# Tuning a nanobody against a bacterial nitroreductase domain

How does a binder grip a surface where small hydrophobic side chains sit among charged residues and exposed backbone? It has to cover the greasy spots without stranding polar groups away from water. That was the problem at this site, made largely of loops and helices, on a bacterial nitroreductase domain-containing protein.

Nothing was measured in a lab: structures and outcomes alike were computed predictions.

Target sequence: MSADSSAVVDQIIRDRRTTKVLAPEPLDVPAERDWTELFEDAAWAPFHRPADASHRQGSLDGIMPWRFHVLNAKLCRELREALADREAGKIRDMLASADLLVLATWLPNPAEVSSPNLYAGSLENMEHIAAASCAIQNVLLAATARNIPNYWSSGGVLRSVDVAERLGISPAEILLGAIFLFPEQTGEGVQVVHSKLRDQRTPLPSWVHTIEEIAAVS

Starting nanobody: QVQLVESGGGLVQPGGSLRLSCAASGSISRFLYVGWYRQAPGEQRESVASMSWNGGTNYADSVKGRFTISRDNAKNTVALQMNSLKPEDTAVYYCHAVRIDYYRAQEYWGQGTQVTVSS

Here is the predicted structure of the unmutated complex.
């Protein structure tokens, strides 16, 4: 670690903000960019358990309990067209502007799956969701450090079985986030929207409790 | 919406064979699981055979070695080959499938087809 690394880390963490770039019409596809460093940073997320063996039978067989399905800008524009007949909300306009889309999934243990629940509420699945969330957060921080506007969407229409089929996403993967990376600069007619909740963070005493003593139990 | 329609049930003598088929109105390649349940009169519905998205199979102990589940993704069908049938296999057999869509696990059931093994 270099000197002053804590100040750099604090700056990046605090600078990360939800940023939606909404284009009514598709933006030009940018020149090819190498995203490898963002994915390498995501790979260093902590995880408590390896993915179940059932998720490791194909070519996408990583030990981590997450998968990234990545669309470049050209494919984002094509997906926008493929979804023209669907209710997509702001997703449509973000597919028009994105330089990259990462569909980040997590891998449930193949225990019990009961309608309507997506997954069993087990410690193992909670740990897998947490690990995948750490990988996503690493991407957001790495993007922020590179001045790349970014957004973790819950995914909307991108969670549909139709999209999973089109993109070859395993039916056993569960979307955790649609991570949009946008161009730093945009032209006229493109709307940039930030999260309203950013400014509603409550003070430390509302969620940090310093333990002053450990109570005796009978 | 996916509809499942069973066929191939009927009356058969002990030791005989039947092949059940389940036609799906949509792509079966997207199901997390497909399979067969059965329910005899006065009994609870029980799992008979299932096939996971990656081709793994599971069978009830009472049918292992006699029943075989298969699927044909091109025809959107799931089949249950039932050999060496016994009177205790008499039941209504239901096609069952589960997939994940948006925020829910969606479960689908067929109407059922009667299998009767009479001695």

Numbering is sequential along each chain and follows no antibody scheme. At each step, a script made one or more swaps in the best binder so far, which I call the reference.

## 1. Y103N

Binder Y103, in CDR3, rested against target R159. The Y103N variant gained predicted affinity and became the reference.

Asparagine kept that contact, reached target L118 and hydrogen-bonded to the backbone of target L175. A short amide satisfying the backbone probably outweighed the losses nearby, which included binder A105's hydrogen bonds.

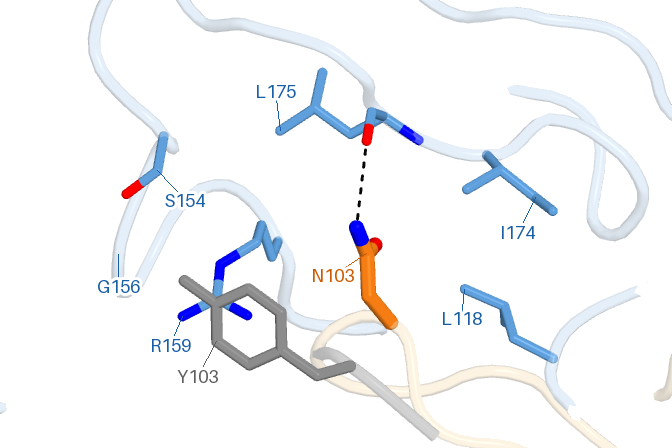
Y103N, with the old side chain in gray, the new one in orange, and target residues including L118, R159 and L175 in blue. In every panel, a dashed line is a polar contact in that particular model; some don't hold up in repeat predictions, and the text doesn't count them.

## 2. I100F

Binder I100, in CDR3, leaned on target L118. I100F was predicted to make a poorer binder than the reference, so isoleucine stayed.

The ring touched both L118 and I174 on the target, so the contacts did not explain the drop.

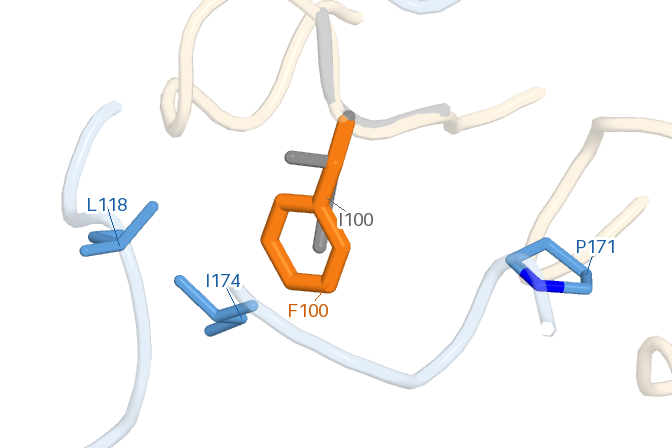
I100F beside target L118, P171 and I174.

## 3. I28V+R30M

In CDR1, binder I28 had no lasting contact, while R30 lay across target V161, A164, E165 and P171 and hydrogen-bonded to the I169 backbone. The predicted effect was stronger binding, and both swaps were kept.

Methionine covered the same patch without that bond, and V28 stayed off the target. Binder S27 gained a hydrogen bond to target E165, and binder W53 reached target A111. An uncharged, flexible chain plausibly suited this mostly nonpolar patch, though neither swap was tried alone.

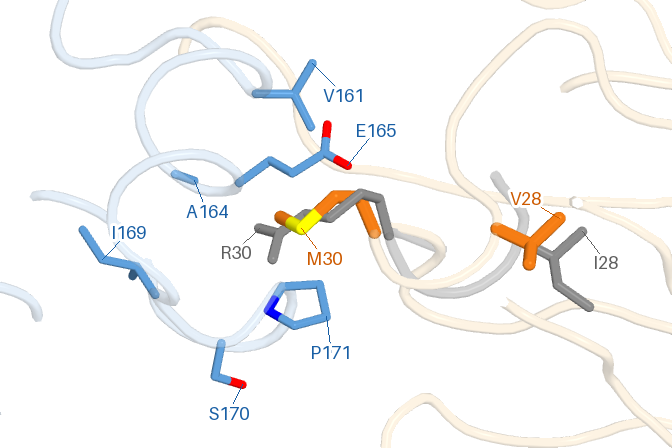
I28V+R30M with target V161, A164, E165, I169 and P171.

## 4. W53V

Binder W53, in CDR2, spanned target S54, A111, P171 and A172. The change seemed to hurt modelled binding and was dropped.

Valine reached only P171 of these. New contacts elsewhere, including a hydrogen bond from binder N54 to the target S54 backbone, apparently could not replace the broad indole surface.

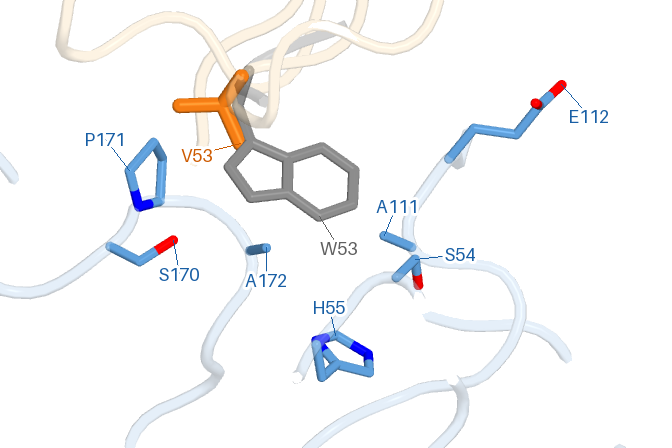
W53V facing target S54, A111, P171 and A172.

## 5. R104P

Binder R104, in CDR3, only grazed target L118. The prediction placed R104P far below the reference.

Proline made no steady contact, and the contacts of binder Y33 and W53 shifted. Since proline restricts the backbone and removes its NH, a distorted CDR3 was a plausible cause.

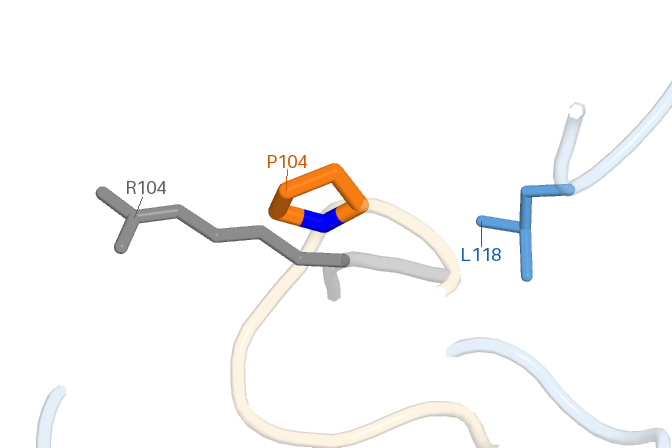
R104P near target L118.

## 6. M30R+N103Y

Binder M30 covered the patch around target A164, while binder N103 touched target R159 and bonded to the L175 backbone. With both starting residues restored, the computed interface was far worse than the reference's.

Arginine regained its bond to target I169, but tyrosine made none to target L175. This supported the earlier substitutions as a pair, without separating their contributions.

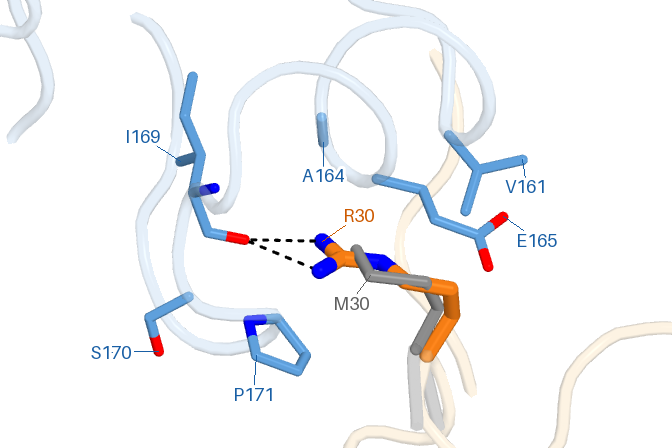
M30R among target V161, A164, E165, I169 and P171.

## 7. D101Y+R104M

Binder D101, in CDR3, sat against target V161 and hydrogen-bonded to its backbone; binder R104 brushed target L118. This variant lost a great deal of predicted affinity.

No reliable binding arrangement emerged, leaving no new contacts to read. Losing the aspartate's bond was one suspect, but R104M could have contributed.

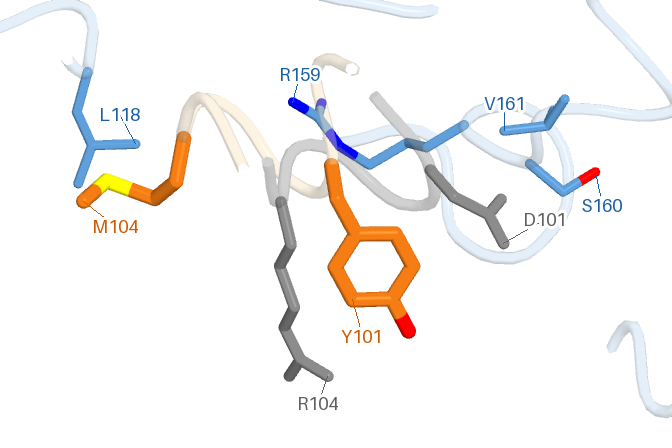
D101Y+R104M with target L118, R159, S160 and V161.

## 8. Y33H

Binder Y33, in CDR1, contacted target E112 and hydrogen-bonded to the V113 backbone. Y33H was predicted to bind about on par with the reference, which stayed unchanged.

Histidine only skimmed target E112, suggesting that the tyrosine's interactions added little overall.

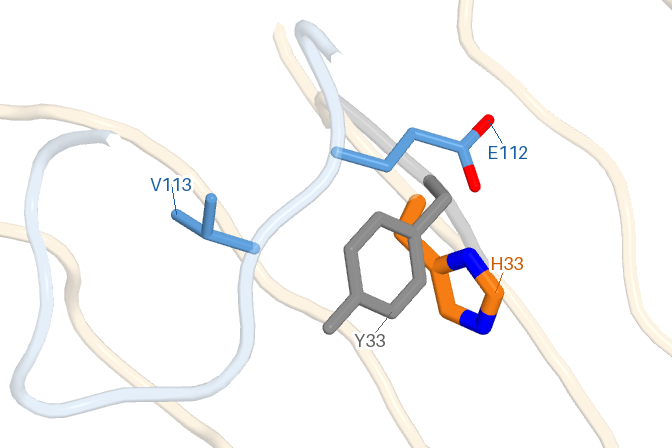
Y33H beside target E112 and V113.

## 9. S29K+A105L

Binder S29, in CDR1, scarcely reached target E165 and P171, and binder A105, in CDR3, hovered at the target's S115–L118 loop. The expected effect was tighter binding, and this pair entered the reference.

Lysine settled against target E165, and leucine against target V113, S114 and N117. Binder W53 traded target A111 for P110, and binder Y33 lost its bond to target V113. Charge attraction, better filling of the loop, or both could explain the gain.

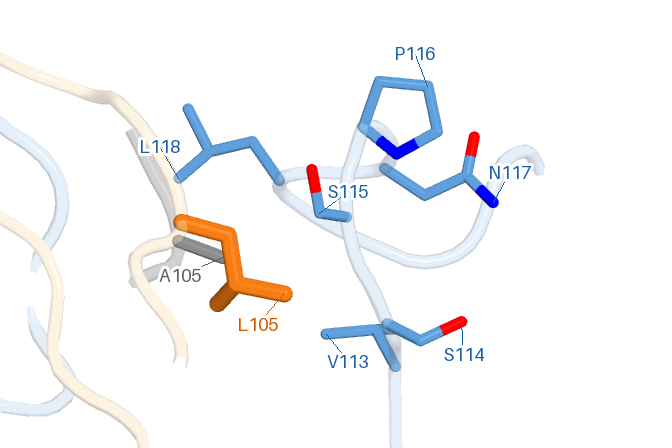
A105L along the target loop from V113 to L118.

## 10. K29S+N103G

Binder K29 lay against target E165, and binder N103 held target R159 and the L175 backbone. The changes appeared to weaken predicted binding and were discarded.

Serine barely reached target P171, and glycine barely reached target R159. Both positions gave up interactions, so either could have been responsible.

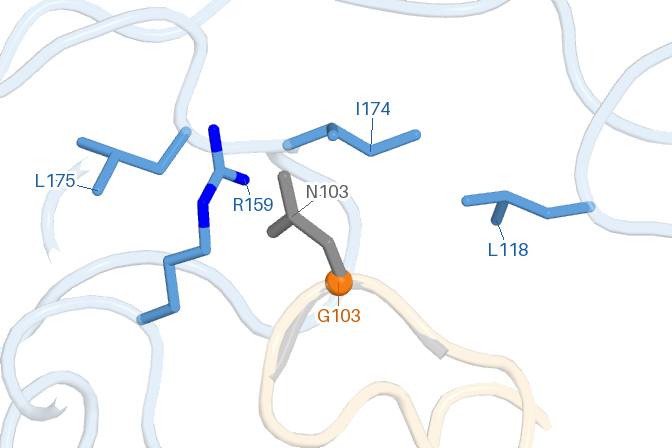
N103G with target L118, R159, I174 and L175.

## 11. R99I+Y102M

In CDR3, binder R99 touched target V161. Binder Y102 nestled against target G156, V157 and S160, hydrogen-bonding to target R86 and, through its own backbone, to target R159. The calculation put this pair below the reference.

Isoleucine hardly touched target V161. Methionine retained the backbone pairing with target R159 but lost R86, and CDR1's contacts rearranged. The missing tyrosine hydroxyl may have mattered, though its effect was not isolated.

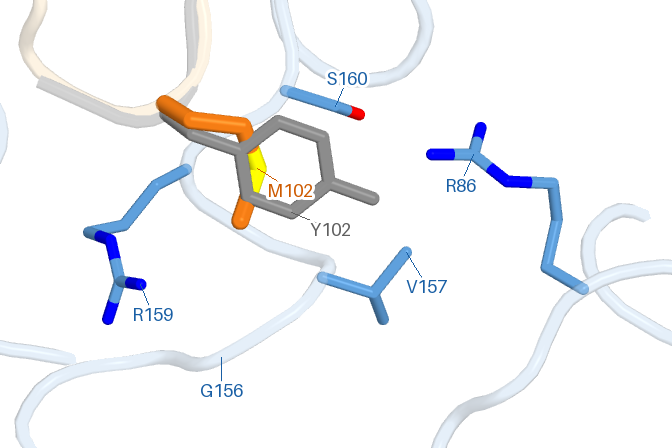
Y102M among target R86, G156, V157, R159 and S160.

## 12. D101M+N103Y

Binder D101 and N103 hydrogen-bonded to the target backbone at V161 and L175, respectively. Predicted binding after these swaps was far worse than the reference's.

The nanobody could not be placed with confidence, perhaps because both short polar anchors had gone at once.

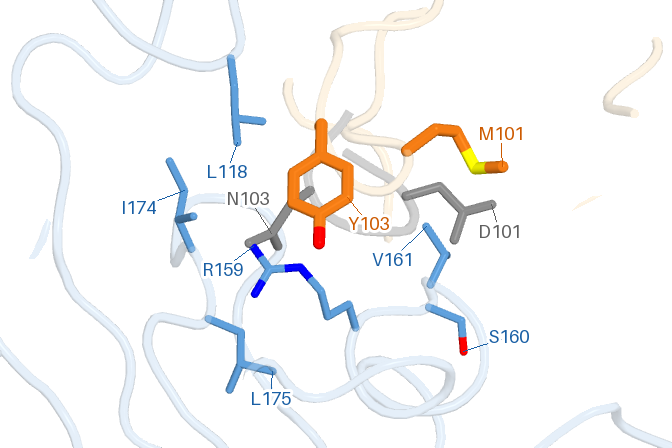
D101M+N103Y near target R159, V161 and L175.

## 13. M30Y+E107N

Binder M30 covered target V161, A164, E165 and P171, while binder E107, in CDR3, grazed target S114 and S115. The variant lost predicted affinity and was set aside.

Tyrosine kept the patch and added hydrogen bonds to the target backbone at A164 and I169; binder N107 had no stable contact. The contacts alone did not account for the loss, though ring bulk or the removed charge might have.

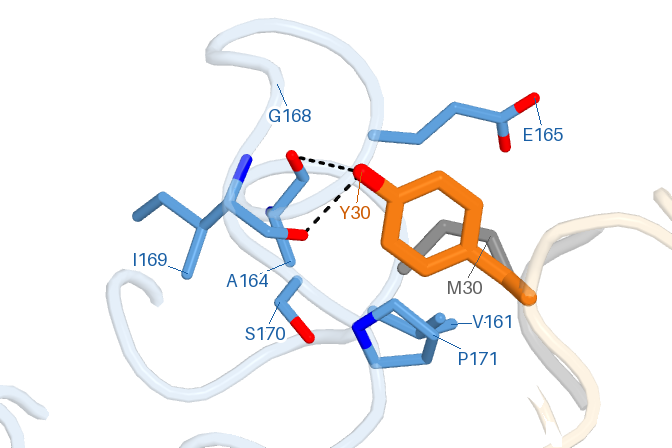
M30Y against target V161, A164, E165, I169 and P171.

## 14. N103F

Binder N103 touched target R159 and bonded to the L175 backbone. N103F was modelled as a poorer binder than the reference.

Phenylalanine lay against target L118 and I174 instead. Its side chain cannot hydrogen-bond, so this single swap suggested that the polar link was worth more than hydrophobic contact here.

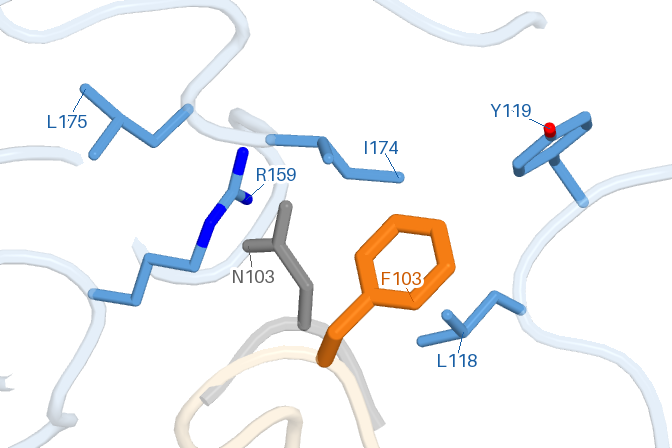
N103F with target L118, R159, I174 and L175.

## 15. S27N+N103F

Binder S27, in CDR1, hydrogen-bonded to target E165, and binder N103 to the target L175 backbone. The predicted effect was much weaker binding.

Binder N27 still bonded to target E165, and F103 made the same contacts as before. However, binder W53 lost target P110, and binder L105 lost target N117. Comparison with step 14 implied an extra cost from S27N, at least alongside F103.

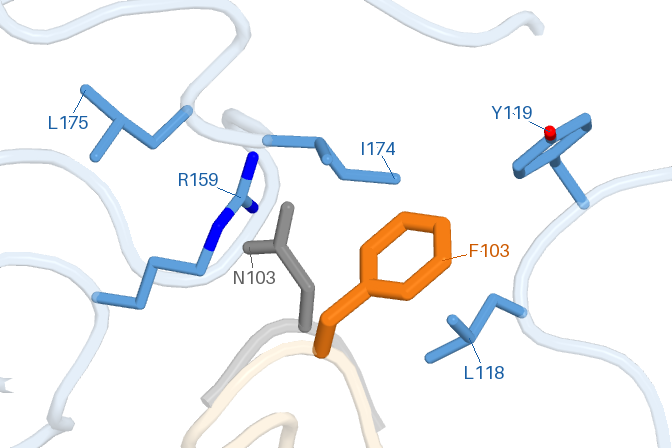
N103F beside target L118, Y119, R159, I174 and L175.

## 16. R99N

Binder R99 rested on target V161. The change seemed to hurt computed binding badly.

Asparagine scarcely reached that valine, and binder W53 lost target P110. Arginine's length probably mattered, since isoleucine had also fallen short, but the contacts hardly explained so large a drop.

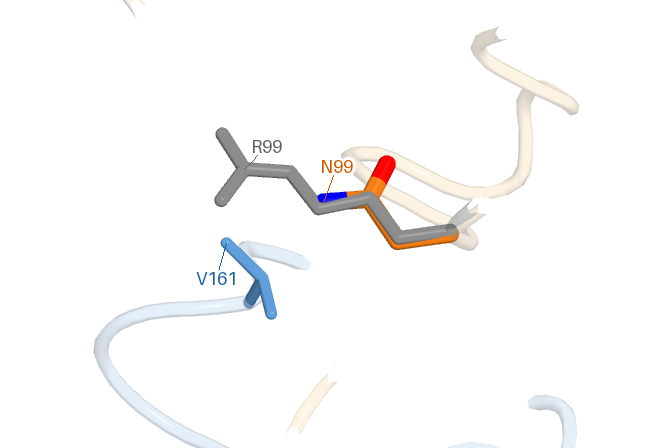
R99N next to target V161.

## 17. R99V+D101Q

Binder R99 and D101 both met target V161, with the aspartate bonding to its backbone. The prediction ranked this pair far below the reference.

No trustworthy complex emerged. Glutamine can hydrogen-bond but is longer than aspartate and uncharged; that difference or the shortening at binder position 99 could have been to blame.

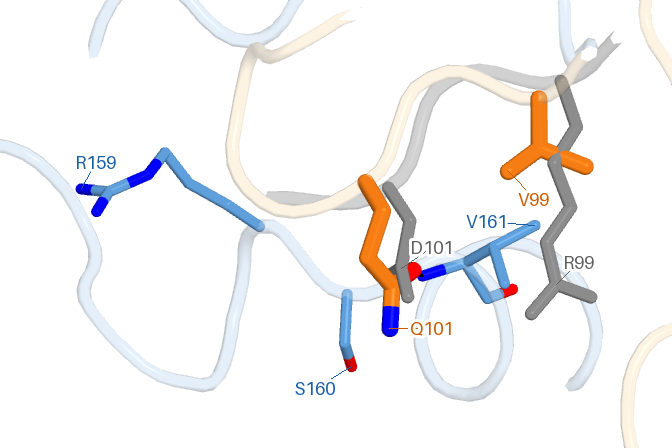
R99V+D101Q with target R159, S160 and V161.

## 18. L32R+D101Y

Binder L32, in CDR1, touched target A172, and binder D101 held target V161. Expected binding was far worse than that of the reference, which was retained.

The nanobody's placement was again uncertain. Replacing D101 was common to every such case, although putting a charge at a nonpolar contact may also have hurt.

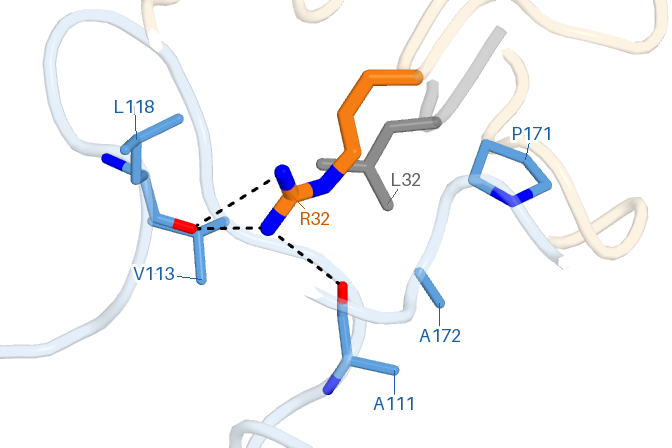
L32R near target A111, V113, L118, P171 and A172.

## What this target wants from a binder

The best design came from step 9. It carried I28V+S29K+R30M+Y103N+A105L and was predicted to bind far better than the start, with a confidently modelled interface.

Final nanobody: QVQLVESGGGLVQPGGSLRLSCAASGSVKMFLYVGWYRQAPGEQRESVASMSWNGGTNYADSVKGRFTISRDNAKNTVALQMNSLKPEDTAVYYCHAVRIDYNRLQEYWGQGTQVTVSS

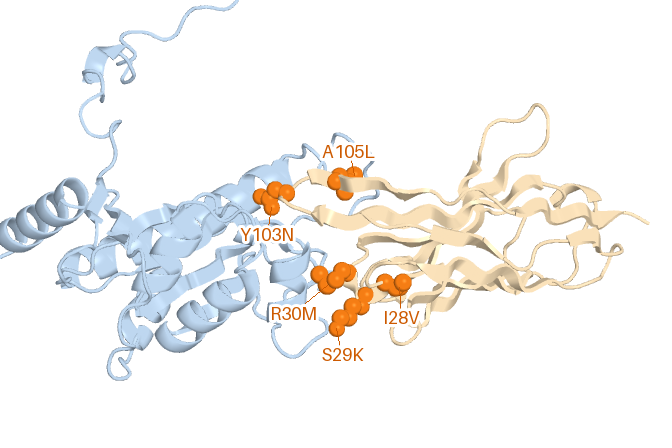
The whole final complex, with the target in pale blue, the binder in pale orange and side chains that differ from the start as orange spheres.

The predictions favored a CDR3 that hydrogen-bonded to the target's backbone, with short polar side chains at binder D101 and N103 meeting target V161 and L175. Between them, binder Y102 engaged target R86 and R159, while the long binder R99 reached target V161.

Around that core, they favored a broad aromatic at binder position 53, a flexible nonpolar chain at 30, isoleucine at 100, leucine at 105, and serine at 27 and lysine at 29 facing target E165. Support for positions 29, 30, 101, 102 and 105 came only from paired swaps. Position 33 tolerated histidine.

The predictions argued against replacing binder D101, shortening W53 or R99, introducing proline at 104, or putting aromatic rings at 100 or 103. Extra contacts alone were no guarantee of better predicted binding.